Designing a minibinder against a bacterial 2'-5' RNA ligase superfamily protein

A lone tryptophan sits among the arginines, lysines and histidines of the site we are examining. It belongs to our target, a bacterial protein of the 2'-5' RNA ligase superfamily.

Target sequence: MDPLVVTAVLDEPAQSRLNTLRRRHFPPERNHLDAHVTLFHALPGEHETPVAAALTDAVRREPPEAVVCDPRLLGRGVAFRVDAPGLLALRADLARAFGPWLTRQDRGKRELHVTVQNKVQPEQARDLHAALSGDPPERTAVVALGLWRYRGGPWEPVATFPFAP

Starting minibinder, 81 residues: SFFGFDESKFDEDQKELFDFFKSFARRFLRAVREGRSTEDYSEDSLVEALDEIADDSPYRLNKLINEMLDAYHELEKEALR

A model of the two together, with the target as the first chain:
């Protein structure tokens, strides 16, 4: 079965601002997704039901706080760090529950980010990084988790799991 | 072929990831040879770096990432034996 992807969804206006940066700075032919924070890259598709159940349980809490900060140069693009200790703790709990299903990539993931530019010339990335480095950190919240499926191209949505109000 | 990978079949995105991986692995091995700390070249550090480079990756890139991480796990074990 095609693998599953788990993401976090940020509150407005942060989500729309990041989407706008992505639309402006990502090559249009490569820009198939809105800005997103990936938690797990490839969970087994045959375990969708227990993955969804774990996500349902995980969102029975208030939206975690998050700070979009520290733009980082990726060589051919720019990503922001997402500082969200509550989300990282939640991710760690999910990682324990998913245990034997994790790839090495997902087992090793320790930091969160949101990419606004990739696959451009290095000079373009340096210019955007410099432009963004003066911006203050943006305080926001994680309002939902998203579940997606690979389908050979862009991710297909499976479900959204909103946090408790 | 580096770690047994056949680079002749890589597309441009795969080449970019693999070139970074080779550079990272070479720096690790250099640190080992010179008796320097390898903390900055841990498998966890490699995961973090690949995660940032390969964002928006189609599954074929995630597959390559995990094959490279598997190879690196064995490299790190052997070099620190």
């Amino acid at each position: 079965m095609d693998p599953l992807v788990v993401t976090a969804v940020l509150d407005e206006p942060a989500q729309s601002r990041l989407n706008t940066l992505r639309r402006r700075h990502f090559p249009p032919e490569r820009n198939h997704l809105d800005a997103h924070v990936t938690l797990f890259h490839a969970l087994p598709g045959e375990h969708e039901t227990p993955v969804a159940a774990a996500l349902t349980d995980a969102v029975r809490r208030e939206p975690p706080e998050a700070v979009v900060c520290d733009p980082r140069l990726l060589g051919r693009g720019v990503a922001f760090r997402v500082d969200a200790p509550g989300l990282l703790a939640l991710r760690a709990d999910l990682a324990r529950a998913f245990g034997p299903w994790l790839t090495r990539q997902d087992r090793g993931k320790r930091e969160l980010h949101v990419t606004v530019q990739n696959k451009v010339q290095p000079e373009q990335a340096r210019d955007l990084h410099a432009a963004l480095s003066g911006d203050p950190p943006e305080r926001t919240a994680v309002v939902a988790l998203g579940l997606w499926r690979y389908r050979g191209g862009p991710w297909e949505p499976v479900a959204t799991f909103p946090f408790a109000p | 072929s580096f770690f047994g990978f056949d680079e002749s079949k890589f597309d441009e995105d795969q080449k970019e990831l693999f070139d970074f991986f080779k550079s990272f692995a070479r720096r690790f091995l250099r640190a080992v040879r010179e008796g320097r700390s390898t903390e900055d070249y841990s498998e966890d550090s490699l995961v973090e770096a690949l995660d940032e480079i390969a964002d928006d990756s189609p599954y074929r890139l995630n597959k390559l990432i995990n094959e490279m991480l598997d190879a690196y796990h064995e490299l790190e074990k052997e070099a620190l034996r």

Every structure and every shift in binding here comes from computation, not measurement. Each design is made from the best one so far, the baseline, and is compared with it.

1. L69Q, in the binder's third helix: keep or toss? Result: Toss; predicted binding worsens. Leucine rests against target R104 and Q105. Glutamine hydrogen-bonds to their backbone, but packing against Q105 is lost, and binder H73 no longer leans on R104. The new bonds apparently do not repay the looser fit.

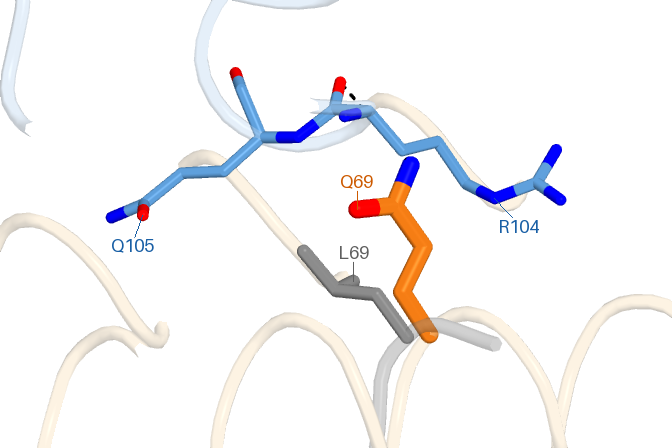
L69Q beside target R104 and Q105, with the old side chain gray, the new one orange and target residues blue. Only one of the repeated predictions is pictured each time, with dashes for its possible hydrogen bonds; the text follows the consensus of the predictions, so the two can differ.

2. Can you tell me whether binding gets worse or better with D13E plus N66D? Result: Far worse, by prediction. In the first helix, E13 keeps the salt bridge to target K119 but loses the one to R30. In the third, D66 still bonds to the backbone of target R104 and Q105 but leaves T103. Either mutation could be responsible.

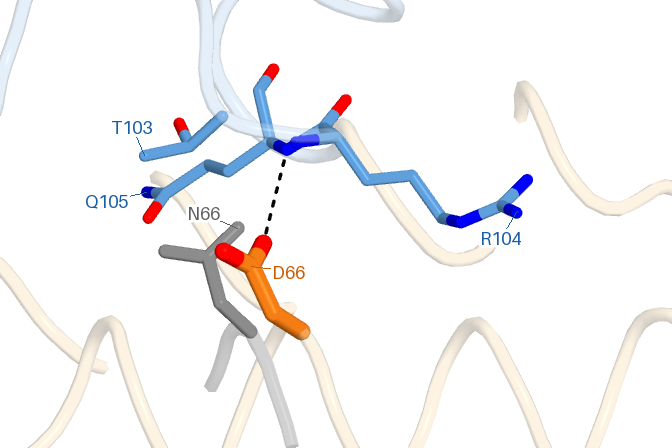
N66D with target T103, R104 and Q105.

3. Should L69F go into the affinity-maturation round? Result: No; it is predicted to undermine binding. Phenylalanine touches target R104 and Q105 as leucine does, but binder N62 loses its hydrogen bonds to target Q105 and Y150. Perhaps the larger ring nudges the helix out of position.

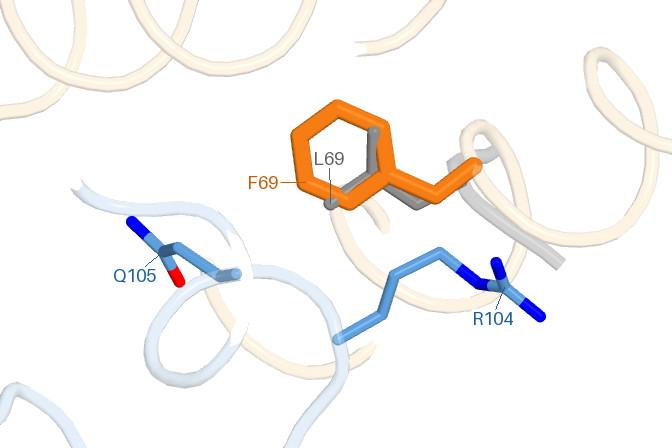
L69F next to target R104 and Q105.

4. Does N66Y improve binding to the target? Result: No, it makes computed binding much worse. Asparagine fits against target T103 and bonds to the backbone of R104 and Q105. Tyrosine cannot be placed reliably, so crowding by its ring is only a guess.

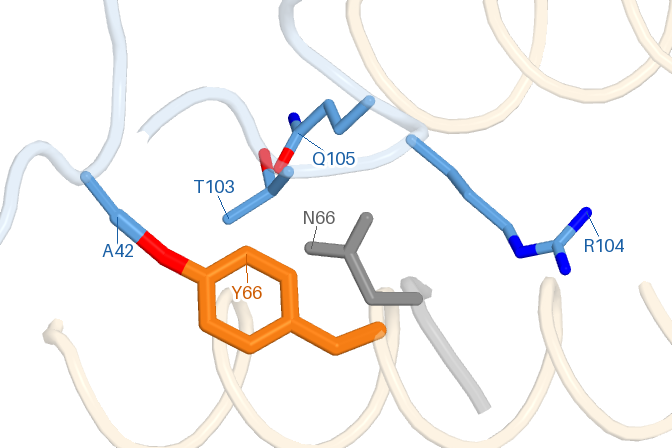
N66Y with target A42, T103, R104 and Q105.

5. Plainly put, does P58D help or harm? Result: It helps predicted binding greatly, and this design becomes the baseline. In the binder loop between the second and third helices, proline and aspartate alike only graze target Y150. The differences lie nearby: binder D56 trades target R22 for a hydrogen bond to T38 and contact with W155, binder D51 bonds to target Q105, and binder D55 leaves target T115. Replacing the rigid proline may let the loop settle differently.

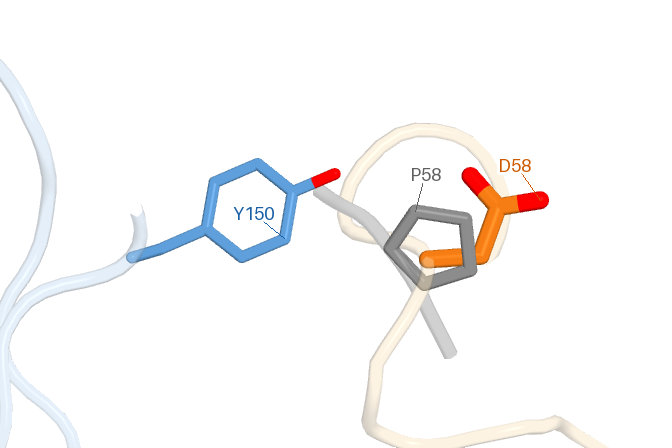
P58D near target Y150.

6. V47T, in the second helix: keep or toss? Result: Either; modelled binding is about the same, so valine stays. Both side chains lie against target Q105 and G108, which suggests that their similar branched shape is what counts.

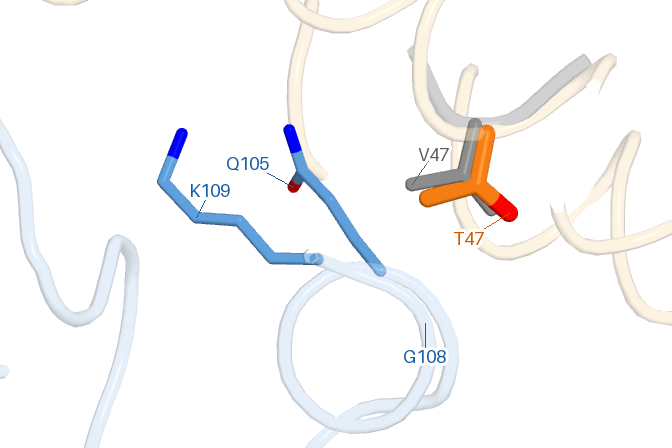
V47T beside target Q105, G108 and K109.

7. Does binding get worse or better with E43R and D56E together? Result: Worse, the prediction says. In the second helix, E43 forms a salt bridge with target R104, whereas arginine sets positive against positive. In the loop, E56 retains aspartate's contacts with target H36, T38 and W155 and adds H41. Repulsion is the more obvious suspect, but neither mutation is tested alone.

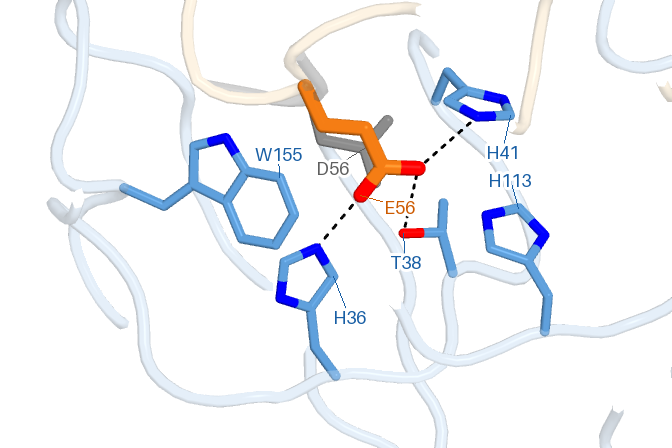
D56E among target H36, T38, H41, H113 and W155.

8. Should D13S and D51E go forward into affinity maturation? Result: No; they are expected to weaken binding severely. S13 only brushes target R30 and K119, where aspartate forms salt bridges. In the second helix, E51 still pairs with target K109 but gives up hydrogen bonds to H41 and Q105. Binder I53 also loses its backbone bond to target N118. We cannot divide the blame.

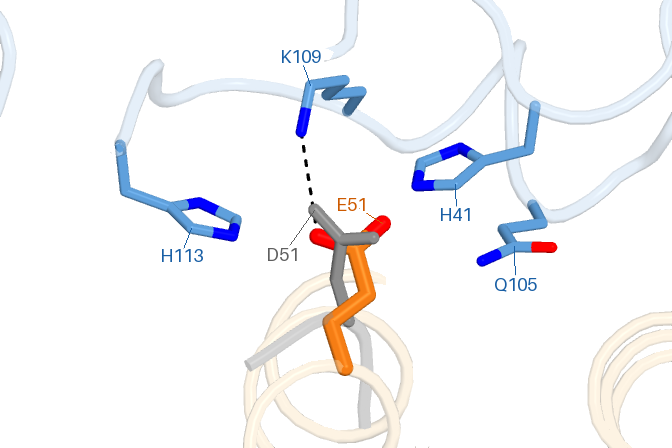
D51E with target H41, Q105, K109 and H113.

9. Does E52S, in the second helix, improve binding? Result: No, it is predicted to be roughly neutral, and the baseline stands. The salt bridge to target R72 becomes a hydrogen bond, and packing against L74 and H113 disappears. Relief from the like charge of target E111 may compensate, as may a new bridge from binder E12 to target R76.

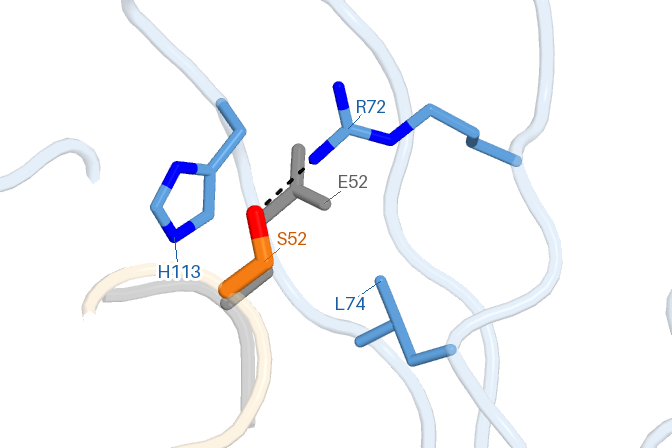
E52S facing target R72, L74 and H113.

10. Tell me plainly, do the loop mutations D56L and S57N help or harm? Result: They harm computed binding badly. Leucine touches target H41 but cannot make aspartate's hydrogen bonds to H36 and T38, and it leaves W155. N57 stays against target L33 while exchanging H32 for W155. Binder D51 and N62 also lose their bonds to target Q105. Lost polar contacts plausibly explain the pair's cost.

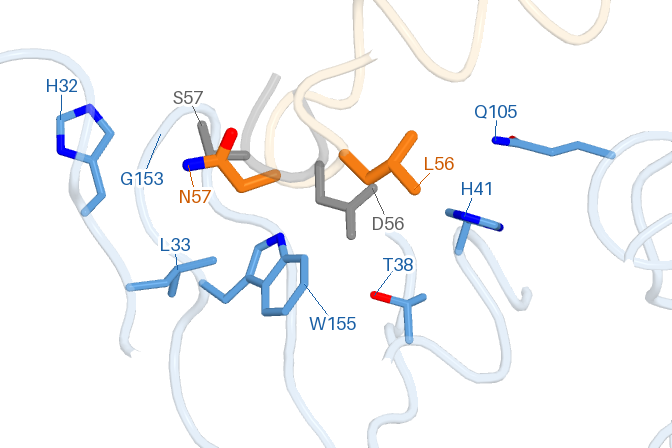
D56L and S57N amid target H32, L33, T38, H41 and W155.

11. D51N with E52I: keep or toss? Result: Keep; predicted binding improves, and both enter the baseline. N51 gives up the salt bridge to target K109, keeps the hydrogen bond to Q105, and rests against H41 instead of bonding to it. I52 retains contact with target L74 and H113, shedding both the bridge to R72 and the repulsion from E111. Binder I53 now meets L74 too. A less charged surface may suit this patch, though neither mutation earns the credit alone.

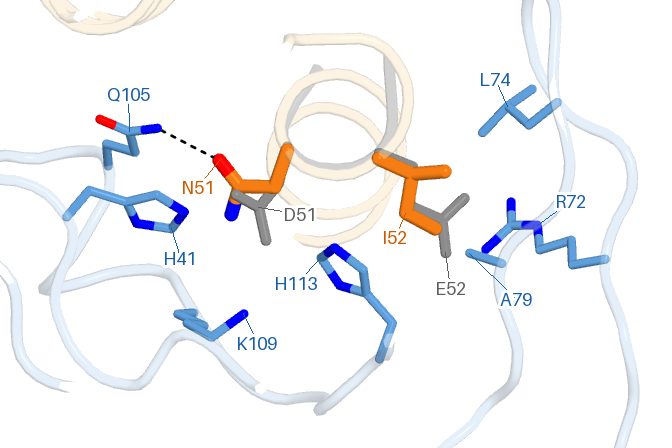
D51N and E52I with target H41, R72, L74, Q105, K109 and H113.

12. Can you say whether I65V, in the third helix, makes binding worse or better? Result: Most likely neither, by prediction, so isoleucine stays. The smaller valine still reaches target Q105. Binder D56 swaps its bonds to target H36, T38 and W155 for a bridge to R22, while binder D55 gains bonds to target H113 and T115, possibly an even trade.

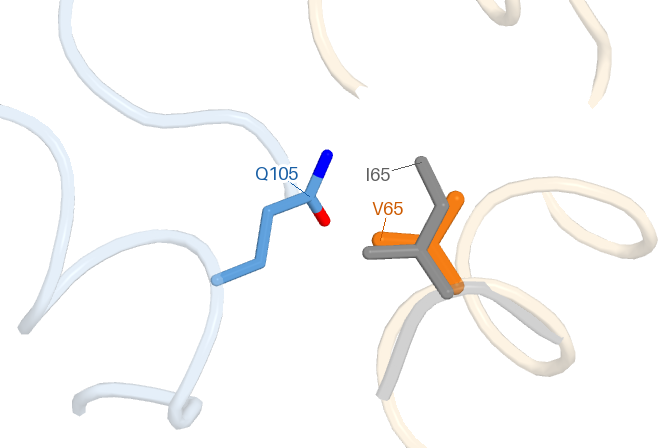
I65V beside target Q105.

13. Should D44W, in the second helix, join the maturation round? Result: Optional; modelled binding seems unaffected, and it is not carried forward. A salt bridge to target R110 gives way to packing against G108 and R110. The broad ring may recover about as much as the charge provides.

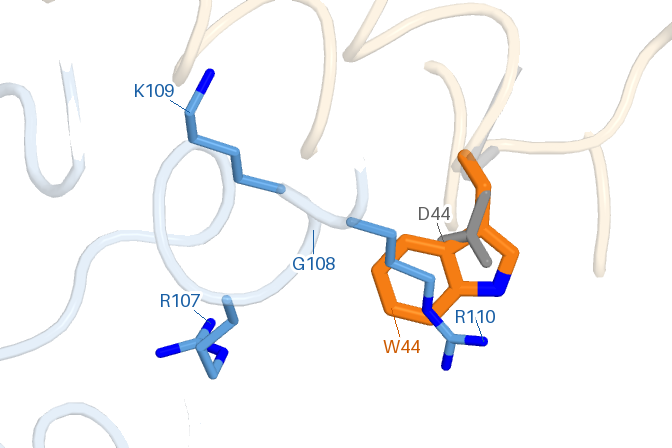
D44W along target R107, G108, K109 and R110.

14. Does combining E16K, V47E and I53M improve binding? Result: No, predicted binding becomes far worse. In the baseline, first-helix E16 pairs with target R76 and K119, V47 lies against target G108, and I53 contacts target L74 and N118. The new residues have no trustworthy placement, so contacts cannot explain the result, although a lysine facing positive charges is a reasonable worry.

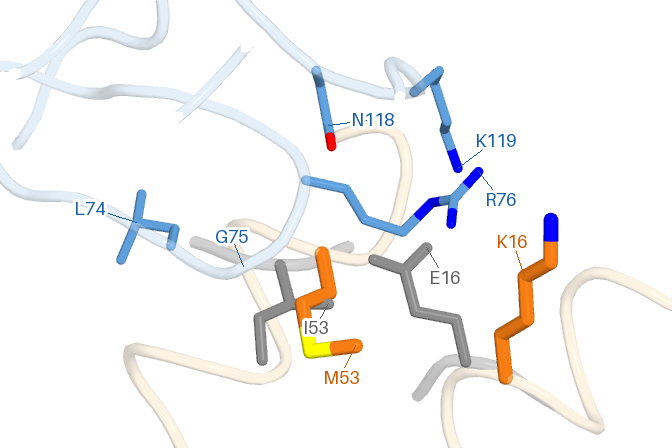
I53M and E16K with target L74, G75, R76, N118 and K119.

15. In plain terms, do D56V and L69S help or harm? Result: They harm computed binding. V56 touches target H41 but abandons aspartate's hydrogen bonds to H36, T38, Y150 and W155. S69 keeps contact with target R104 but loses Q105. Both losses could contribute.

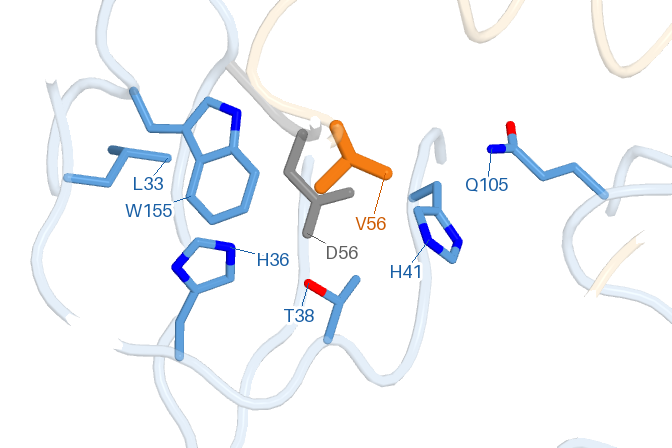
D56V among target L33, H36, T38, H41, Q105 and W155.

16. E48N, in the second helix: keep or toss? Result: Either; predicted binding hardly moves, and glutamate stays. E48 bridges to target R72 but sits near the negative E111. Asparagine removes both effects and hydrogen-bonds to the backbone of target R110 and E111, so gains and losses seem to cancel.

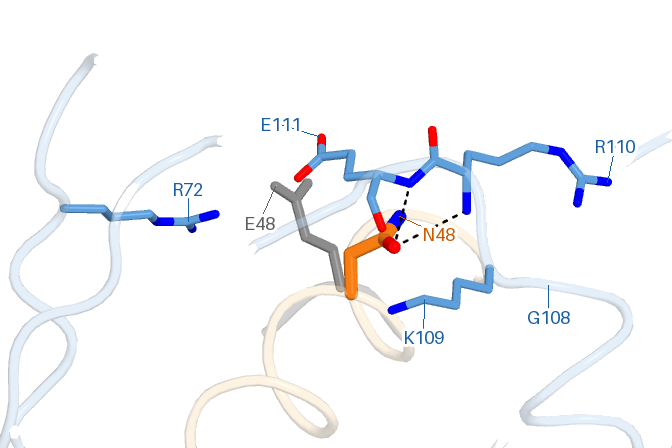
E48N near target R72, R110 and E111.

17. Can you tell me whether binding gets worse or better with I52E, N62I and D70E? Result: Better, by prediction, and all three are kept. E52 regains its bridge to target R72, along with its closeness to E111. In the third helix, I62 exchanges hydrogen bonds to target Q105 and Y150 for packing against H41, which binder N51 no longer touches. E70 preserves aspartate's bridge to target R104. Nonpolar contact with H41 may help, but no design isolates it.

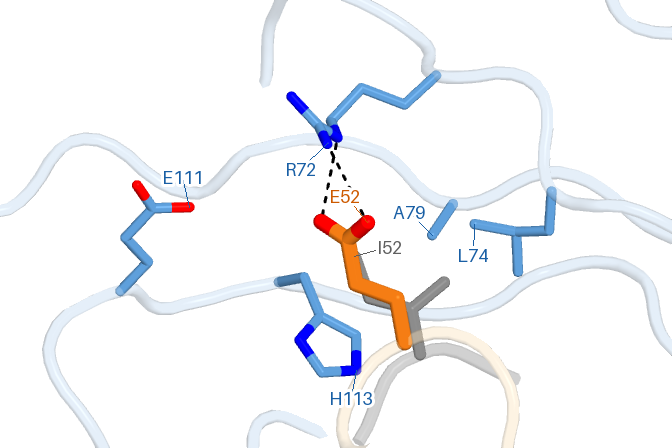
I52E with target R72, L74, A79, E111 and H113.

This last design is the best overall. It differs from the start by D51N, P58D, N62I and D70E, and it is predicted to bind far better, with a confidently modelled interface.

Final sequence: SFFGFDESKFDEDQKELFDFFKSFARRFLRAVREGRSTEDYSEDSLVEALNEIADDSDYRLIKLINEMLEAYHELEKEALR

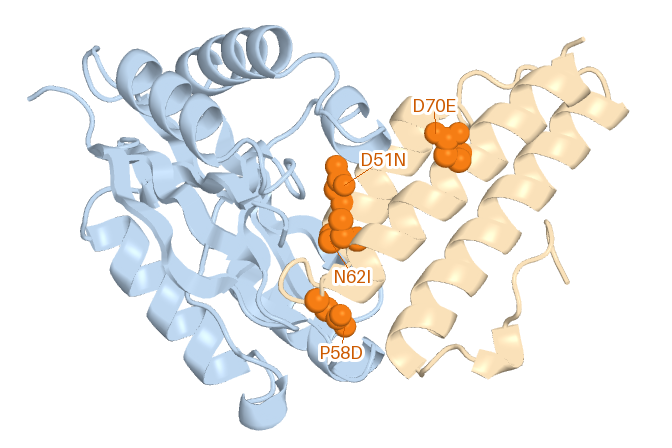
The final complex, with the target pale blue, the binder pale orange and side chains that differ from the start as orange spheres.

So what does this target want? The predictions favor acidic binder residues facing its positive charges: D13 at target R30 and K119, and E43 and an acid at position 70 at target R104. Around target R104 and Q105, they favor a close fit, with binder N66 bonding to the backbone and L69 packing alongside.

In the binder loop, they favor aspartate over proline at 58, the only gain traced to a single mutation, and they retain D56 facing target H36, T38 and W155. Binder N51 at target Q105 and binder I62 at target H41 are supported only in combinations. Binder positions 44, 47, 48, 52 and 65 each tolerate the single mutation tried, so not every salt bridge is essential.

The predictions argue against tyrosine at binder position 66 and glutamine or phenylalanine at 69. With less certainty, since the mutations come in groups, they also discourage replacing D13 or D56 and placing positive charges opposite the target's arginines and lysines.